The binder covered a two-part surface on a peptidoglycan binding domain protein from Actinomycetes. One part was mostly loops, dotted with aromatic and acidic side chains. The other was helical, with arginines and a glutamate set among hydrophobic residues.

The target sequence: MTDIDDLRWADNFPGREPCLGEIFCLTFIRGVDEREALRRMGGLPGSFATRTPSEMEAQKNFDNGYPEVASALPLGDWTVVFEPGGFHGTGLTPVLSRGTEAVSVLRHDYASPGFAYSVDGELVTGFDPTFPAYRTGADPDRLLTRMREVGFAMGEDDDNFDRDTARGLVLVERLTGVLPTLDALTGPLVSAHFEPWFTDKPKQPAGRPGVDGPVDAIAETRRLTGLLGLTGTPGLAEALAAAERGEKVTVSPESPLGRHVRDWLAESRRAGRSLNDHSGQVTEEKRRRAFDHGWLARALGAALQQVR

The starting design, a 65-residue helical minibinder: MIEELKEKIENMKPGESLLDILEDFAEELLGNPELSKEEFIEAERQYLEVAEEAQKSYREWRYGR

Predicted starting complex, target first:
Amino acid sequence: MTDIDDLRWADNFPGREPCLGEIFCLTFIRGVDEREALRRMGGLPGSFATRTPSEMEAQKNFDNGYPEVASALPLGDWTVVFEPGGFHGTGLTPVLSRGTEAVSVLRHDYASPGFAYSVDGELVTGFDPTFPAYRTGADPDRLLTRMREVGFAMGEDDDNFDRDTARGLVLVERLTGVLPTLDALTGPLVSAHFEPWFTDKPKQPAGRPGVDGPVDAIAETRRLTGLLGLTGTPGLAEALAAAERGEKVTVSPESPLGRHVRDWLAESRRAGRSLNDHSGQVTEEKRRRAFDHGWLARALGAALQQVR
Amino acid sequence: MIEELKEKIENMKPGESLLDILEDFAEELLGNPELSKEEFIEAERQYLEVAEEAQKSYREWRYGR
Repeated sequence: MTDIDDLRWADNFPGREPCLGEIFCLTFIRGVDEREALRRMGGLPGSFATRTPSEMEAQKNFDNGYPEVASALPLGDWTVVFEPGGFHGTGLTPVLSRGTEAVSVLRHDYASPGFAYSVDGELVTGFDPTFPAYRTGADPDRLLTRMREVGFAMGEDDDNFDRDTARGLVLVERLTGVLPTLDALTGPLVSAHFEPWFTDKPKQPAGRPGVDGPVDAIAETRRLTGLLGLTGTPGLAEALAAAERGEKVTVSPESPLGRHVRDWLAESRRAGRSLNDHSGQVTEEKRRRAFDHGWLARALGAALQQVR
Repeated sequence: MIEELKEKIENMKPGESLLDILEDFAEELLGNPELSKEEFIEAERQYLEVAEEAQKSYREWRYGR
């Protein structure tokens, strides 16, 4: 059993070695290899390559549309998906756990950290490891005994600020029997760009400003494509017609429709990044249109998951 | 709107995710094609200011840094 003091790299700050980073997510999936783990994340087939974390970070640039990037490390019966600077794995554990189980730990120094454990498509328990008394999932108490054993303070007024990421990883070791080393995570690994839009993760229904109550996602998609001049997008009419018939529609990222969705999402990410850097790379007019495309992708995703 | 976001951040409870709150609001506000040009520019400015302050405040509160 790993001593929590051996995991200082999980909570150290940059400049105090060893340190993995201020933001990362480590997600453990049982019984899948690296390529399948990344495919379950929404991995984009043409993006696979062996990369170090620095090379993964270099992929997140304007020309590439600021993609999400993850690597995979085989470790016993588990594969560990590593997102340097990323934070999607905890929310994806239900999707990742289909036919198996998945557990994830998120460190984020600028927002709430996370822990999630899912089995066969269902979140069993999830919590912020700094406030473990507040748990969600189908069986929130499933891990309670183990949580106490690894040192979580379970009072509603207790915090667990010290070494929260390391403690989460000790709990993962209790569940999986494995933990990665810093050297393994920082070496070259199979990696891919990924896009959760292409997974079965539930997508929030599209809303409309000024309208109370639910909006029909198919109708909203049609409204937005009309406003944006995109009604002729290849595959769109067929996908929406199938959704209207009550068929669940899956869009491959390699399909004509999927390639357009990828472009819409990339433009929206470029627009979001331009807000933070104050450059001139994206004009205000282009940024506005790019956000509209992001909203369209959200509406379409919800529409294609609608079962009638 | 932006006032609703500020209130939600100010009333955050232990265990709630600042990241989720910010992401949900950005998608709902900035993805609205019916905002006027002036409304969109102001919404972007207000969102960025609030989001940056919230994340800095979170880190300072959590880590003292």

All structures and outcomes here were computed rather than measured, with each change judged from a predicted interface. Every mutant was built on the best design so far, called the reference, and compared with it. Substitutions always refer to the binder.

The first mutant was Y58A+R65L. Binder Y58, on the third helix, lay against the target loop from D109 to S112, and the terminal R65 rested on target F13. With the pair in place, the target was predicted to be engaged less well than by the reference. No reliable pose emerged. Losing the broad tyrosine ring was a plausible cause, though R65L could have contributed.

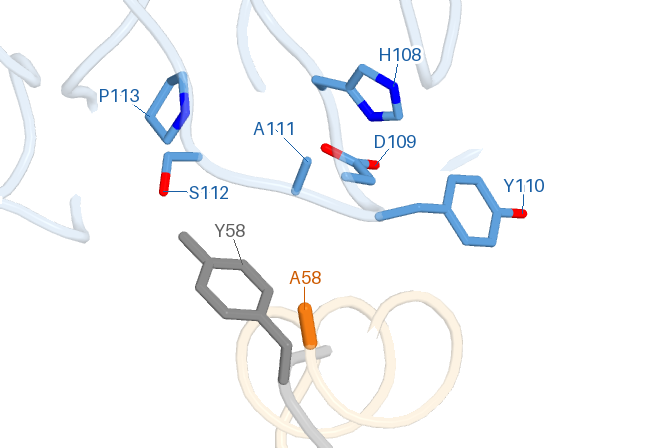
Y58A beside target residues H108 to P113, with the old side chain gray, the new one orange and the target's residues blue. These views use one predicted model apiece and draw its polar contacts as dashes; the text goes by what most predictions agree on, which may be fewer bonds.

E16Y+I41N changed a loop residue whose backbone hydrogen-bonded to target S112, and a third-helix residue that leaned on target E284. The combination severely compromised predicted affinity, and the binder could not be placed with confidence. Both ends of the interface had changed, so the blame could not be assigned.

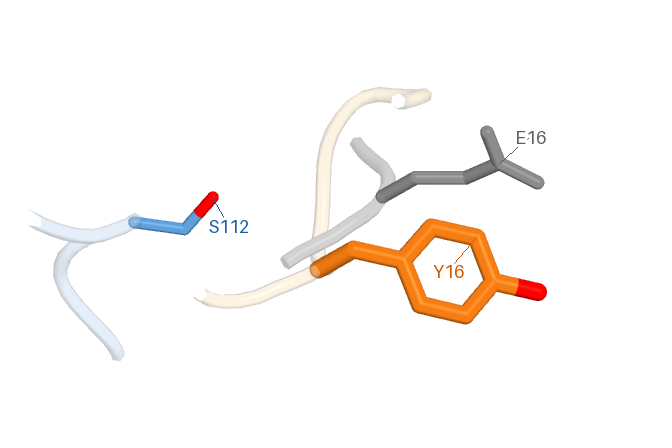
E16Y beside target S112.

Q55I replaced a third-helix glutamine that lay against target Y110. This form was predicted to perform far worse than the reference, again without a dependable pose. A slim, flexible, polar side chain may have suited that spot better than a branched hydrophobic one.

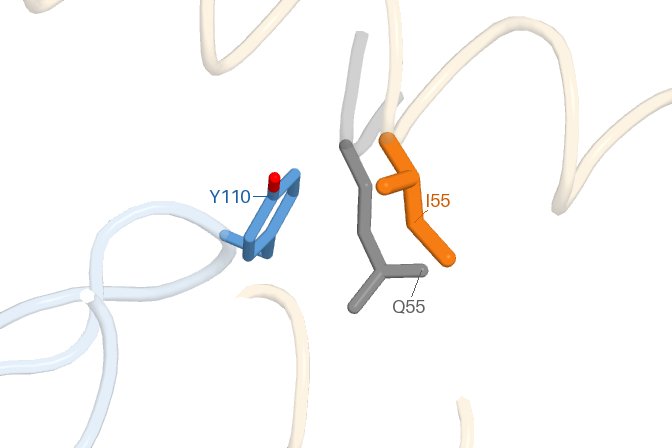
Q55I beside target Y110.

K37R+R59Y altered both ends of the third helix. Binder K37 touched target E284, while binder R59 made a salt bridge with target E22 and both hydrogen-bonded to and rested on target Y110. Modelled engagement was about as good as before, and the reference stayed. R37 formed a salt bridge with E284. Y59 lay on target D109 and Y110 without the old polar bonds, and binder R62 lost its hydrogen bond to the backbone of target F161. Gains and losses may have cancelled.

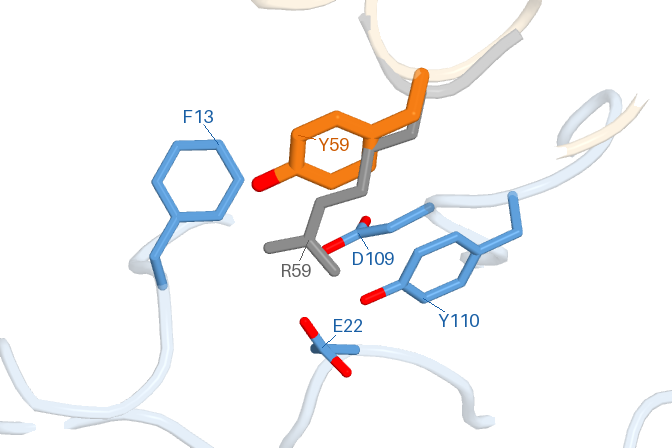
R59Y with target F13, E22, D109 and Y110.

L48R changed a mid-helix leucine that only grazed target L275 and N276. The substitution boosted predicted affinity, and this mutant became the reference. The arginine merely brushed N276, but the pose shifted, separating binder L30, F40 and I41 from target F291, R288 and E284, respectively. These contacts did not explain the gain, although a polar side chain might have suited such a loosely covered position.

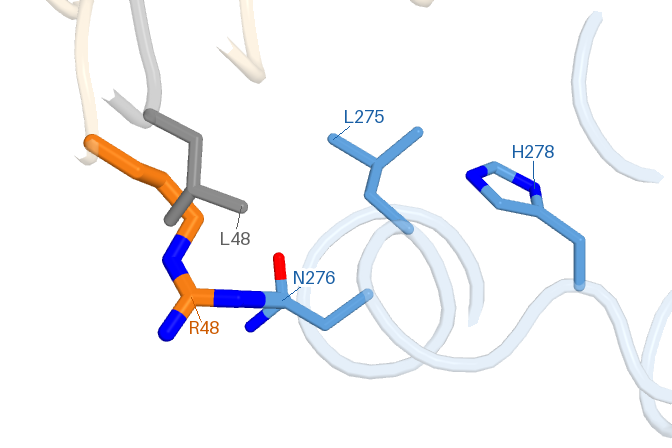
L48R with target L275, N276 and H278.

Next came K37Y+Y63F. In the shifted pose, binder K37 had no stable partner, while binder Y63 rested on target F13 and D109 and hydrogen-bonded to the latter. This form was predicted to perform far better, and both substitutions were carried forward. Y37 settled against target E284, R288 and F291, and binder I41 reached target L275. F63 kept its packing without the hydrogen bond. A ring nestled among long charged side chains and another aromatic was an attractive explanation, but this pair alone could not establish it.

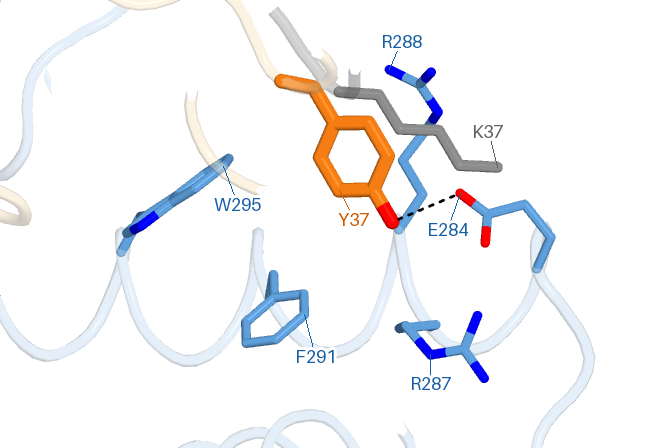
K37Y with target E284, R287, R288, F291 and W295, the old binder laid onto the new pose.

G31S+Y58N paired a loop glycine that skimmed target A206 and R298 with the tyrosine covering target D109 to S112. With these in place, predicted engagement was far worse. S31 hydrogen-bonded to R298 and N58 to the backbone of target A111, but the ring's broad packing was gone. Despite some new contacts elsewhere, binder L19 also left A111, and I41 left target L275. Hydrogen bonds apparently could not replace the ring, though losing a flexible glycine may also have hurt.

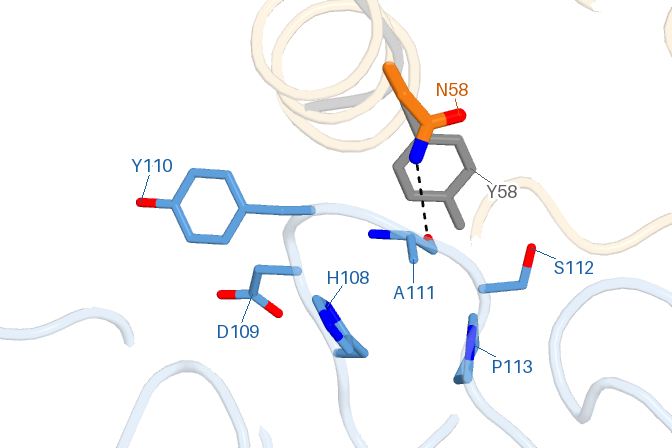
Y58N with target residues H108 to P113.

Y37R, on its own, replaced the ring lying against target E284, R288 and F291. It sharply compromised predicted affinity. The arginine traded that packing for a salt bridge with target D292, and binder R48 took over from I41 against target L275. This isolated the value of Y37 and suggested that aromatic packing mattered more here than a charge pair. It also fitted the earlier mutant in which arginine, replacing lysine, had brought no evident gain.

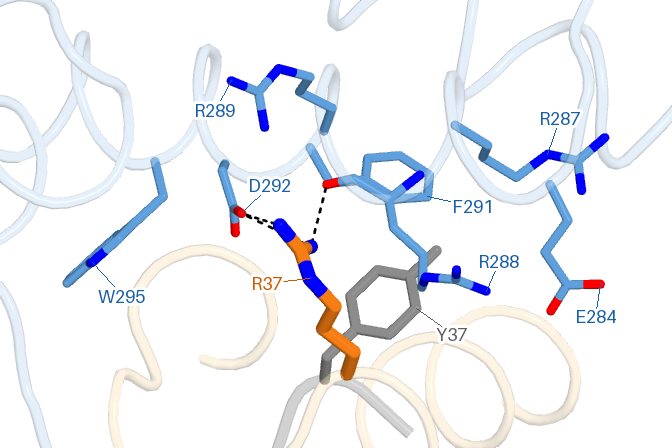
Y37R with target E284, R288, F291, D292 and their neighbors.

E44L+F63H changed two third-helix residues, the first touching target L275 and the second target F13 and D109. The mutant was computed to perform on a par with the reference and was not adopted. L44 still met L275, while H63 kept F13 and hydrogen-bonded to D109. Binder R65 moved from F13 to target F161, whose backbone lost its bond to binder R62. Both positions seemed tolerant, unless opposing effects had cancelled.

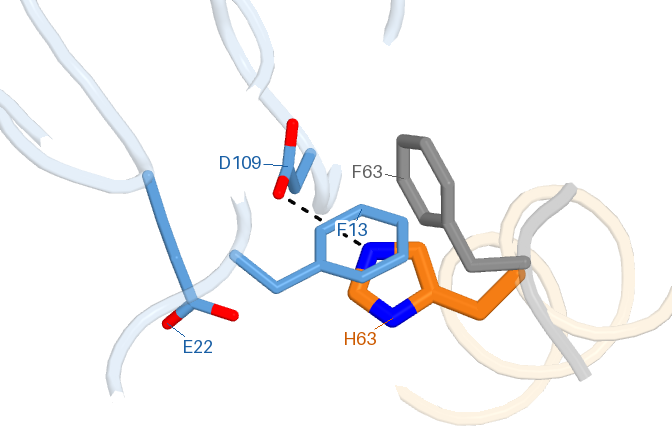
F63H with target F13, E22 and D109.

S36Y enlarged a loop residue just ahead of the third helix that had no consistent contact with the target. Predicted engagement was much worse than for the reference. The tyrosine reached target P209, and no lost contact accounted for the drop. Serine often caps the start of a helix, so the cost may have lain in the binder's own fold.

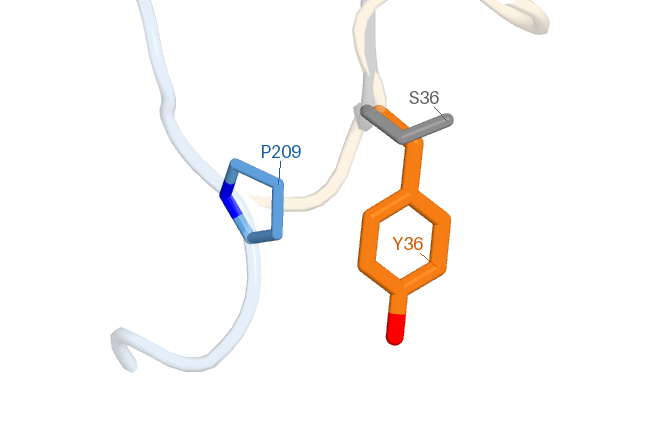
S36Y beside target P209.

Y37K+R48L restored two starting residues, removing the ring on target E284, R288 and F291 and the arginine that skimmed target L275 and N276. The reversal greatly compromised predicted affinity. The pose shifted, K37 found no lasting partner, and L48 lay on L275. Some original contacts returned, including binder F40 with R288 and I41 with E284. Y63F, the only change left from the start, evidently could not sustain the gains alone.

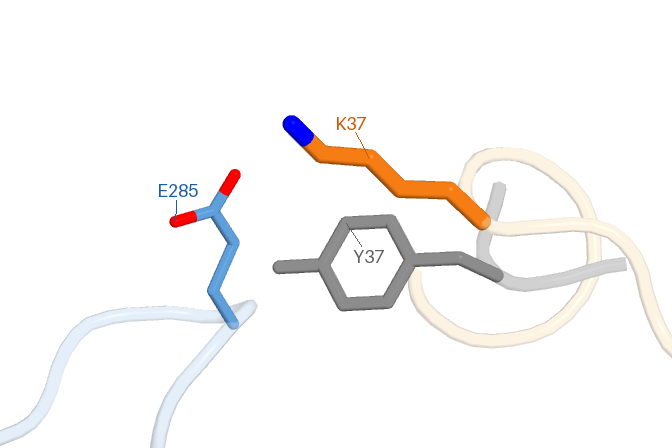
Y37K near target E285, the old binder laid onto the new pose.

L30F+Y37G changed a loop leucine resting on target R298, along with the tyrosine on target E284, R288 and F291. This form was predicted to perform worse than the reference. F30 only brushed target W295 and R298, G37 scarcely reached R288, and binder E23 lost target F87. The missing ring was again a likely cause. The drop was smaller than with Y37R, so either arginine carried its own penalty or F30 partly compensated.

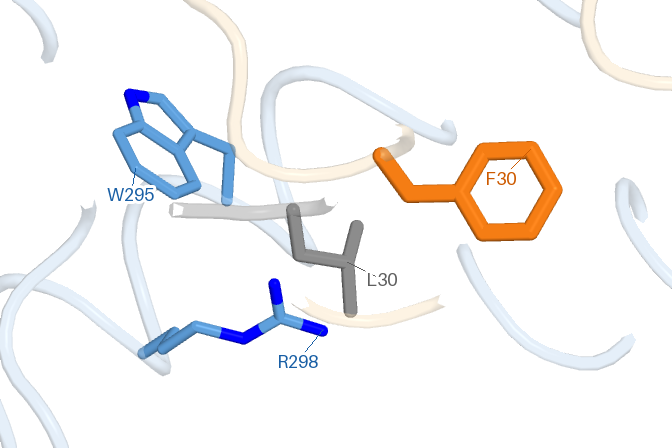
L30F with target W295 and R298.

S17R+L30E altered two loop residues, a serine grazing target A111 and S112 and the leucine on target R298. With both in place, the target was predicted to be engaged better, giving a new reference. R17 stretched across target S112 and D128 and hydrogen-bonded to the backbone of target P113. E30 lay only loosely near target W295 and R298, and binder R48 gained packing on target L275. Arginine's reach and both new charges seemed to suit their surroundings, but neither substitution was tested alone.

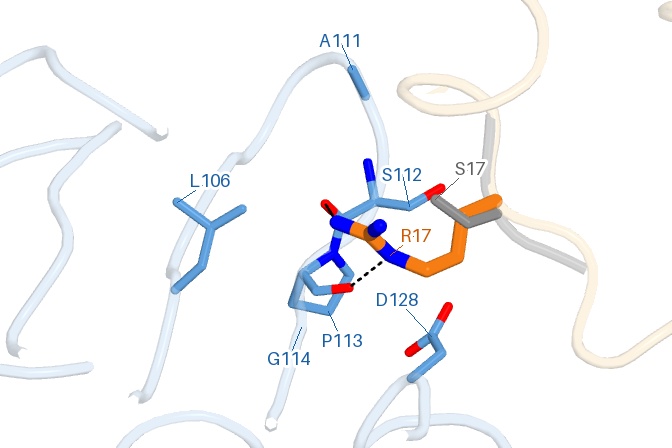
S17R with target S112, P113, D128 and their neighbors.

R45K exchanged a third-helix arginine that made only glancing contact with target L275. It spared predicted affinity, and the reference stayed. The lysine had no steady partner, as might be expected of a peripheral position where either positive residue would do.

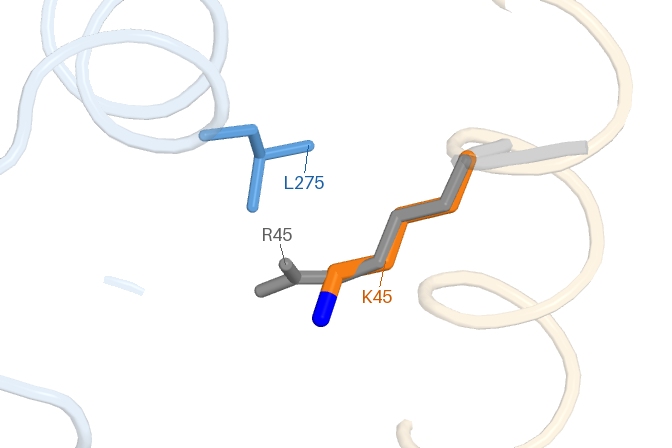
R45K beside target L275.

The best design overall carried S17R+L30E+K37Y+L48R+Y63F. It had a confidently modelled interface and was predicted to bind far better than the start.

Its sequence: MIEELKEKIENMKPGERLLDILEDFAEELEGNPELSYEEFIEAERQYREVAEEAQKSYREWRFGR

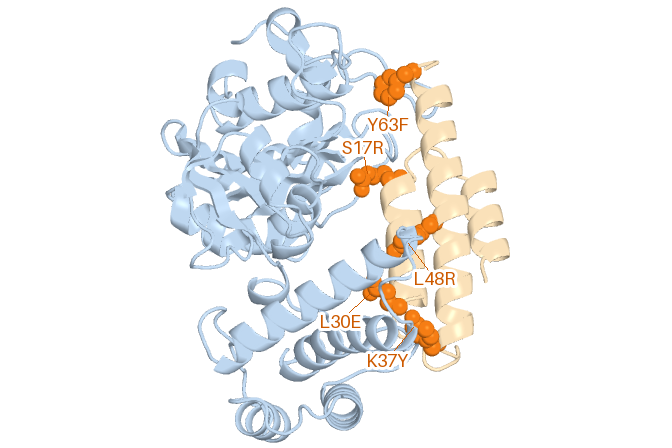
The final complex, with the target pale blue, the binder pale orange and the side chains that differ from the start as orange spheres.

On the target's helical patch, the predictions favored tyrosine at binder position 37, which in the final model packed against target E284 and R288 and hydrogen-bonded to E284. Beside it, hydrophobic binder F40 and I41 covered target F291, W295 and L275. Arginine was preferred to leucine at binder position 48, where it ended up bonding to the backbone of target G272.

On the loop patch, the predictions favored keeping binder Q55 against target Y110 and, on evidence from paired substitutions, the Y58 ring over target D109 to S112. Binder L18 and L19 met target A111, W61 met target F131 and F161, and R62 paired with target D164, though none was varied. Arginine at binder position 17 and glutamate at 30 helped as a pair, while positions 44, 45, 59 and 63 appeared more forgiving. The changes to avoid were isoleucine at 55, tyrosine at 36, and trading the rings at 37 or 58 for small or charged side chains, even when a new hydrogen bond or salt bridge came with the trade.